User: An arginine on one of the target's helices sits among several acidic side chains of my antibody Fv. The target is a DNA-binding protein from Microbacteriaceae.

Target sequence: MPEPVDFGAEVAAVVRAIPPAHVMTYGDVAAVLGSRASRAVGKVMAHEGSDLPWWRVVRSGGLPPVHHEARALEQYRVEGTPLRWSRDGASWRLDMRRARWSPSGDGWTDDGPPDEPDEPDGLGG

Starting Fv: VH: EVQLVESGGGLVQPGGSLRLSCAASGFTFSSYDMSWVRQAPGKGLEWVASIDLEDGETDYADSVKGRFTISADTSKNTAYLQMNSLRAEDTAVYYCARLADRTDAADLWGQGTLVTVSS VL: DIQMTQSPSSLSASVGDRVTITCRASQDVYSYLAWYQQKPGKAPKLLIYSATSLQSGVPSRFSGSGSGTDFTLTISSLQPEDFATYYCQQLFERPFTFGQGTKVEIK

With each chain numbered sequentially, how does the interface look?

Model: That arginine is R39. It and target K43 form salt bridges with heavy-chain aspartates, while the light chain covers target F7 and the S35–A37 loop. All structures and binding changes here are a computational model's predictions, not observations. Each variant is compared with the parent, the best design up to that point.

User: Is binding lost with light-chain Y30L?

Model: Yes, predicted binding declines sharply, so the parent stays. Y30 lies against target V5, F7 and E10 and hydrogen-bonds to E10, whereas the variant cannot be placed reliably. Leucine has neither the broad ring nor the hydroxyl, and either loss could matter.

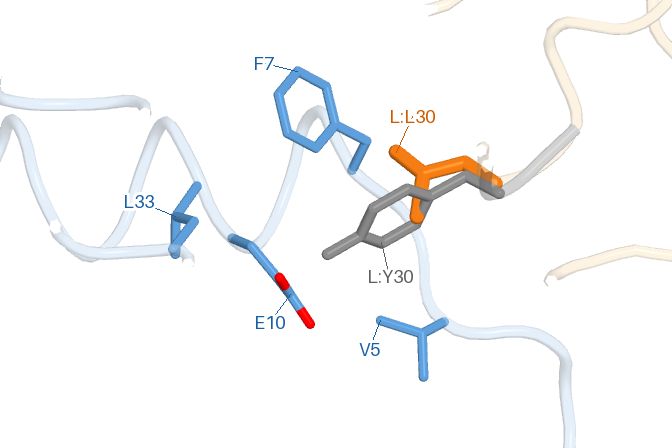
Light-chain Y30L laid onto the parent's pose near target V5, F7 and E10, with the old side chain gray, the new one orange and target residues blue. Only one of the repeated predictions is pictured each time, with dashes for its possible hydrogen bonds; the discussion ignores those that don't recur across predictions.

User: Might the variant with light-chain Y32F and R94F be expected to bind more poorly?

Model: No; it should bind better, and it becomes the parent. F32 keeps the contact with target F7 and adds A40. R94 puts a positive charge beside target R39, while F94 rests against it uncharged. Relieving that repulsion plausibly helps, though either swap could supply the gain.

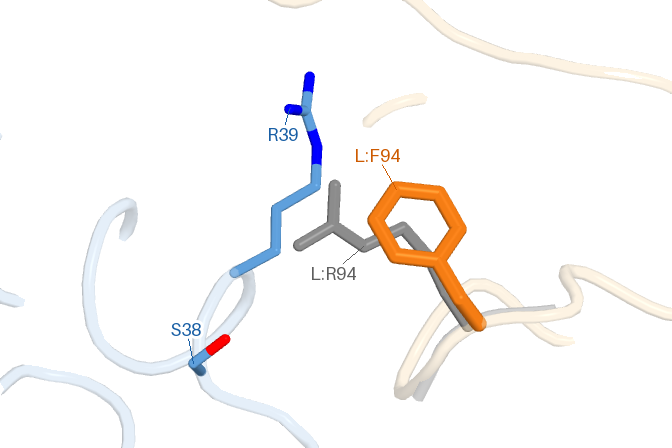
Light-chain R94F beside target S38 and R39.

User: I'm thinking about heavy-chain D104L with light-chain E93I. Worth it?

Model: Probably not; binding is predicted to fall steeply, and neither is kept. D104 forms a salt bridge with target R39. E93 forms one with R36 and hydrogen-bonds to S35 and the R36 backbone. The variant's placement is uncertain, and hydrocarbon side chains could make none of those bonds.

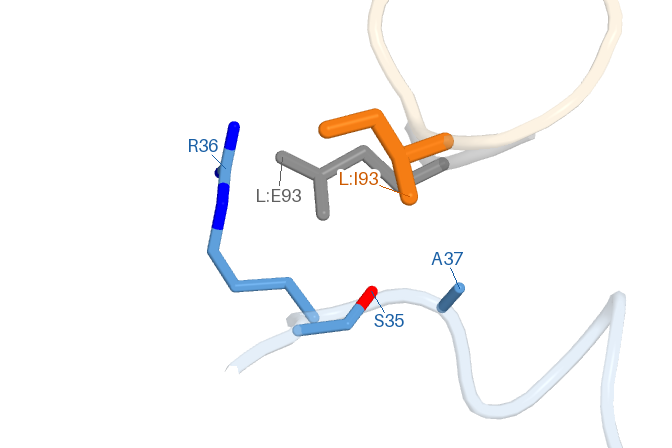
Light-chain E93I with target S35, R36 and A37.

User: I'm planning light-chain F92Y and F96L. What happens to binding?

Model: It decreases greatly in the prediction, so both are dropped. F92 nestles among target F7, S35, A37 and A40, and F96 leans on R39. No dependable binding arrangement emerges for the variant. The added hydroxyl may crowd a snug site, or leucine may give too little support.

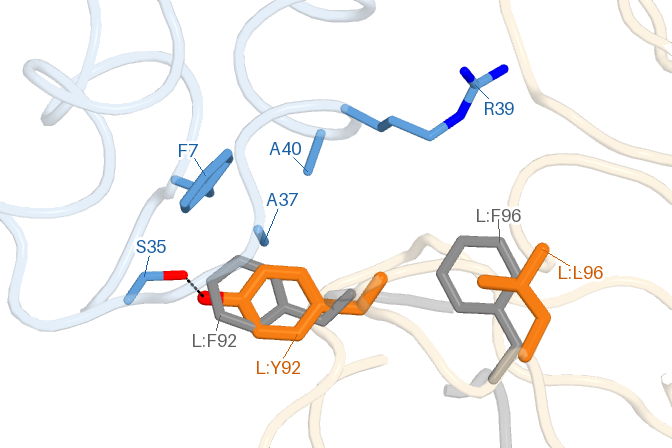
Light-chain F92Y and F96L with target F7, S35, A37, R39 and A40.

User: Does binding suffer with light-chain E93Y and F94Q?

Model: Yes, the predicted decline is large, and the parent stands. The Fv sits differently: Y93 still hydrogen-bonds to target S35 and touches F7, A37 and A40, but no longer holds R36. Q94 gives up the R39 contact. The new ring contacts apparently cannot make up for these losses.

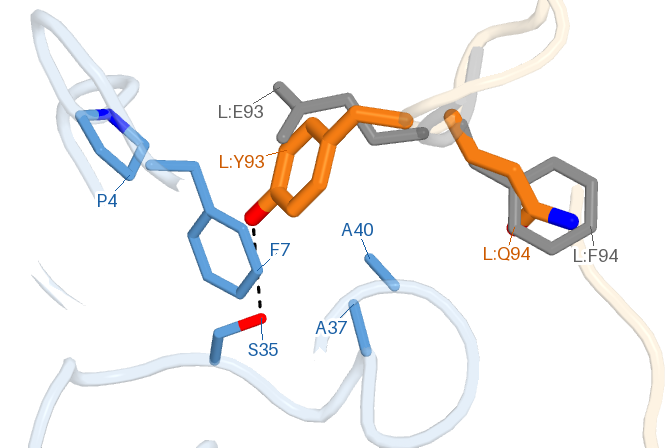
Light-chain E93Y and F94Q, with the old binder laid onto the new pose, near target F7, S35, A37 and A40.

User: Should I expect poorer binding from light-chain F32W?

Model: No; better binding is expected, making this the new parent. W32 retains target F7 and A40 and also reaches K43. The larger ring probably covers more of the helix, including the lysine's hydrocarbon stem. Elsewhere, heavy-chain E54 settles against target V66 and H67, while light-chain F96 eases away from R39.

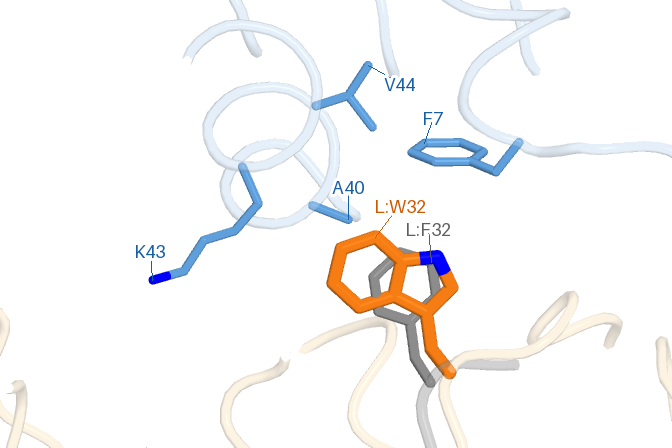
Light-chain F32W with target F7, A40, K43 and V44.

User: Is heavy-chain D55W with light-chain E93D worthwhile?

Model: Probably not; a large drop is predicted, so neither carries forward. D55 only grazes target V66, whereas W55 meets Y26, R59 and V66. D93, however, touches just A37, losing the bonds to S35 and R36. Aspartate keeps the charge but seems too short, although the tryptophan may also do harm.

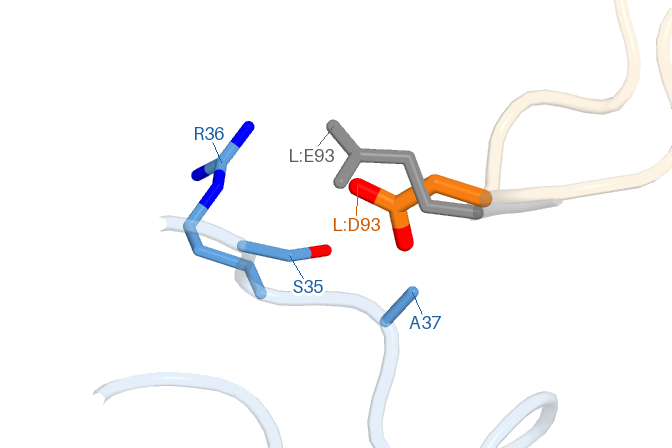
Light-chain E93D with target S35, R36 and A37.

User: Suppose I introduce heavy-chain L99M and D104E. What happens?

Model: Modelled binding decreases, and the parent is unchanged. M99 loses leucine's faint contact with target R39. D104 bridges both R39 and K43; E104 keeps the R39 bridge but merely rests against K43, which pairs with heavy-chain D101 instead. The shorter acid may fit better here, though the methionine clouds that reading.

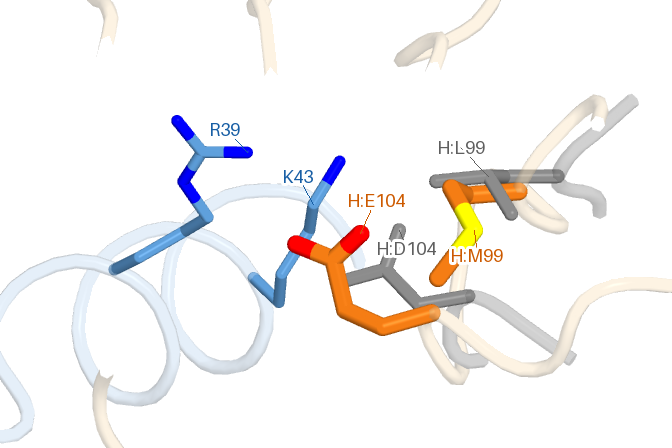
Heavy-chain D104E and L99M with target R39 and K43.

User: Is binding lost with heavy-chain L99I and light-chain F96G?

Model: Yes, heavily, according to the prediction, so both are discarded. The original residues only brush target R39, and neither replacement holds a contact. Heavy-chain D33 loses its K43 bridge and D52 its R39 bridge, though D101 gains one to K43. One or both original residues may brace the surrounding acids.

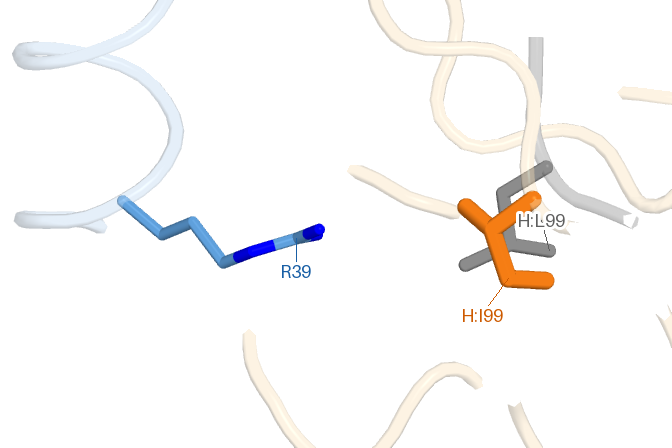
Heavy-chain L99I near target R39.

User: Might light-chain Y30D with F96E bind more poorly?

Model: Yes, far poorer binding is expected, and the parent remains. Y30 covers target V5, F7 and E10, and F96 skims R39; where the variant sits is unclear. D30 would swap a hydrogen-bond donor for a negative charge beside E10, and E96 might bury a charge between the antibody chains.

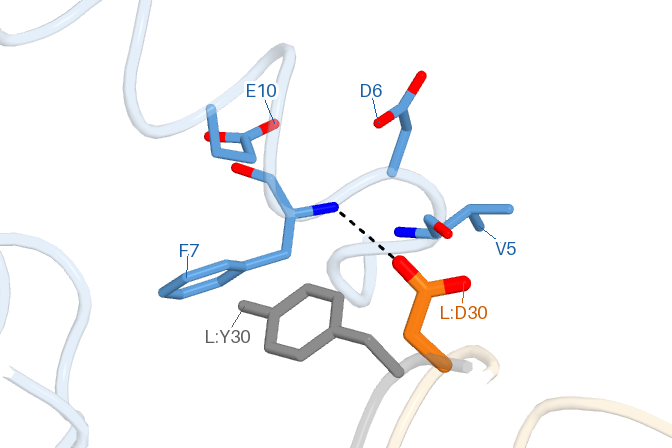
Light-chain Y30D with target V5, D6, F7 and E10.

User: What about light-chain E93I alone. Worth it?

Model: Probably not; binding is predicted to fall, so E93 stays. The Fv shifts, and I93 touches target F7, A37 and A40 with no bonds to S35 or R36. Nonpolar contact seems a poor trade for them. The steeper fall alongside heavy-chain D104L hints that losing D104 also costs something, though that parent was different.

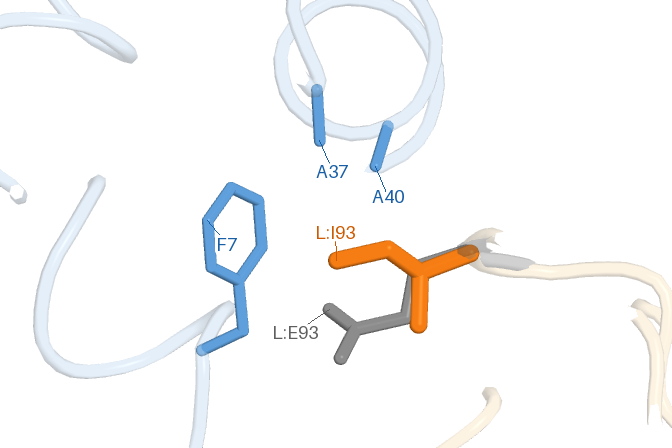
Light-chain E93I, with the old binder laid onto the new pose, near target F7, A37 and A40.

User: I'm planning heavy-chain E54Y and light-chain E93Y. What does binding do?

Model: It decreases sharply in the model, and neither is adopted. E54 touches target V66 and hydrogen-bonds to H67, while E93 grips the S35–A37 loop. The variant has no trustworthy placement. Losing E93 again is a likely contributor, so this says little about position 54 alone.

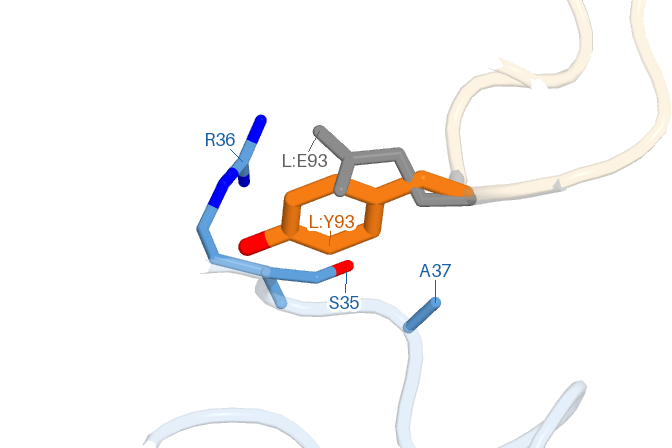
Light-chain E93Y laid onto the parent's pose near target S35, R36 and A37.

User: Does heavy-chain D101F cost binding?

Model: Yes, predicted binding declines, so D101 is retained. The backbone hydrogen bond to target K43 survives, but the hydrogen bond to H47 becomes a ring contact. Heavy-chain R102 bonds to H47 instead, apparently without compensating. A small acid seems better suited beside this histidine and lysine.

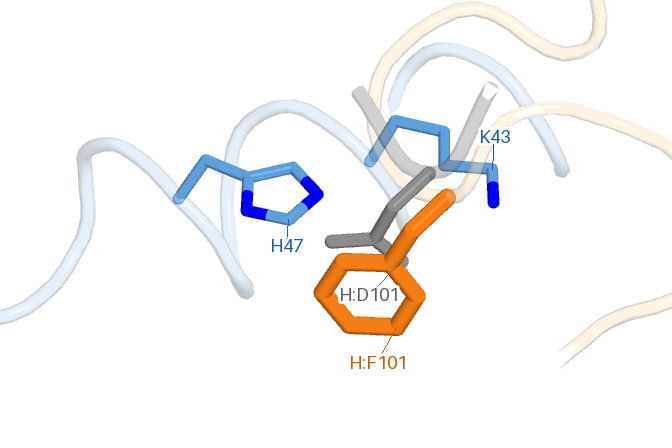
Heavy-chain D101F with target K43 and H47.

User: Would you expect light-chain L91N with F94L to bind more poorly?

Model: No; it should bind better, and it takes over as parent. Position 91 has no persistent target contact before or after. F94 rests on target R39, whereas L94 only brushes R36 and R39, and heavy-chain D52 loses its R39 bridge. The contacts don't explain the gain, and neither swap can be credited alone.

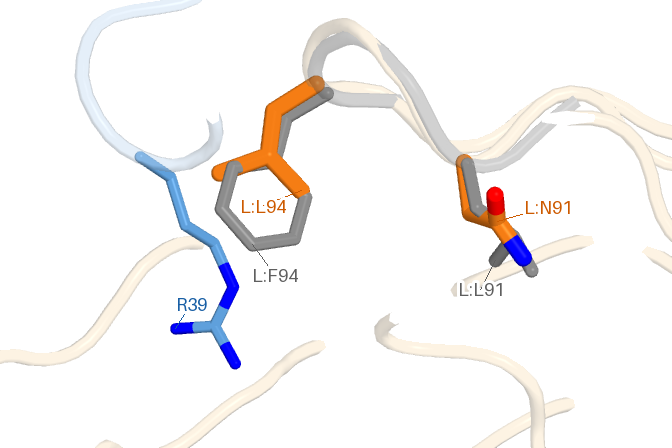
Light-chain F94L and L91N near target R39.

User: I'm thinking about light-chain F92D. Worth it?

Model: Probably not; a severe fall is predicted, and F92 stays. Its ring fits among target F7, S35, A37 and A40, while the variant finds no convincing fit. Aspartate would put a charge on a mostly nonpolar patch, probably shedding water without gaining a partner.

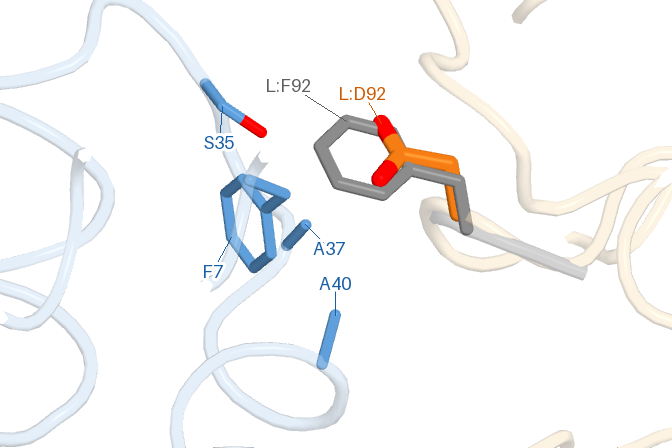
Light-chain F92D laid onto the parent's pose near target F7, S35, A37 and A40.

User: If I introduce heavy-chain D55V and light-chain F92I, what happens?

Model: Computed binding decreases, leaving the parent in place. D55 skims target R59 and V66, and V55 makes firmer contact with V66. I92 keeps F7 and A37 but loses S35 and A40. Isoleucine probably underfills the ring's space, though the valine's share is unknown.

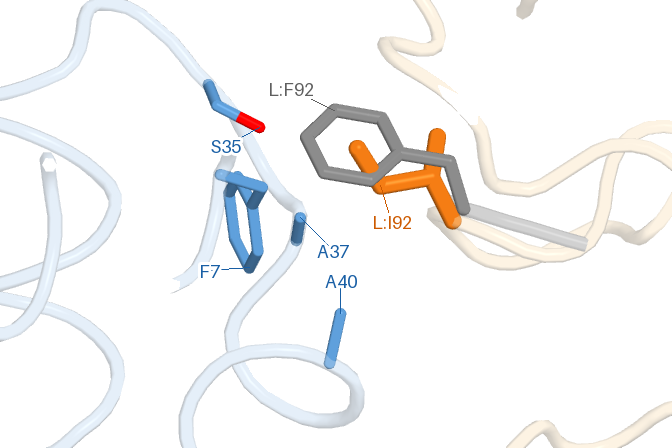
Light-chain F92I with target F7, S35, A37 and A40.

User: Is binding lost with heavy-chain D33N?

Model: Yes, the predicted loss is large, so D33 is kept. Its salt bridges to target R39 and K43 dwindle to glancing contacts, and heavy-chain D104 no longer sits snugly against R39. Asparagine is almost the same size, which points to the charge as what matters.

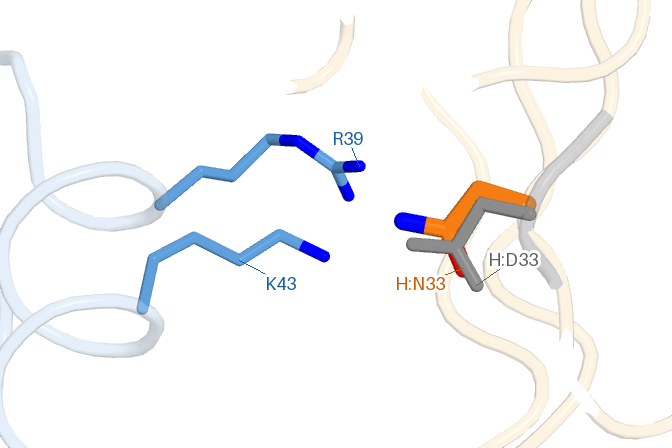
Heavy-chain D33N with target R39 and K43.

User: Which design comes out best overall?

Model: The one carrying light-chain Y32W, L91N and R94L relative to the start. It is predicted to bind far better than the starting Fv, and its interface is modelled with confidence.

Final Fv: VH: EVQLVESGGGLVQPGGSLRLSCAASGFTFSSYDMSWVRQAPGKGLEWVASIDLEDGETDYADSVKGRFTISADTSKNTAYLQMNSLRAEDTAVYYCARLADRTDAADLWGQGTLVTVSS VL: DIQMTQSPSSLSASVGDRVTITCRASQDVYSWLAWYQQKPGKAPKLLIYSATSLQSGVPSRFSGSGSGTDFTLTISSLQPEDFATYYCQQNFELPFTFGQGTKVEIK

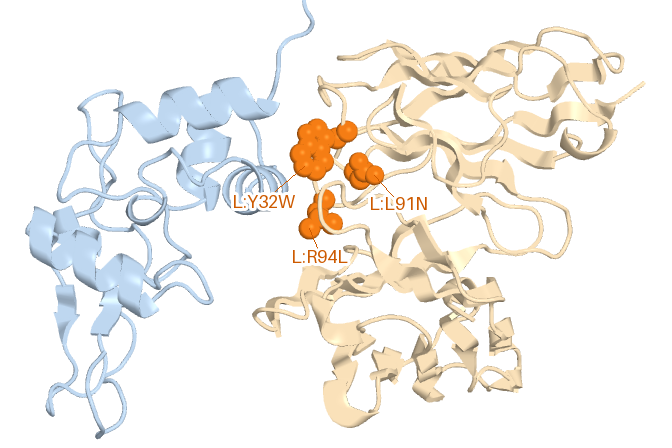
The whole final complex, with the target pale blue, the binder pale orange and side chains that differ from the start as orange spheres.

User: So what does this target want from a binder?

Model: The predictions favor acids facing its basic residues and aromatic rings around its F7. Target R39 and K43 are held by heavy-chain D33 and D104, with the clearest evidence for the charge at 33. Heavy-chain D101 suits target H47. The target's S35–A37 loop prefers glutamate at light-chain 93, long enough to reach S35 and R36.

Around target F7, the predictions favor light-chain Y30, which also bonds to E10, a large ring such as tryptophan at 32, and phenylalanine at 92. Light-chain 94, beside target R39, does best as leucine, at least when paired with N91.

They argue against neutralizing those acids or changing their length, shrinking or charging the rings, and probably placing a positive charge beside target R39. Heavy-chain L99 and light-chain F96 also look safer left alone despite their faint contacts, although neither is ever swapped by itself.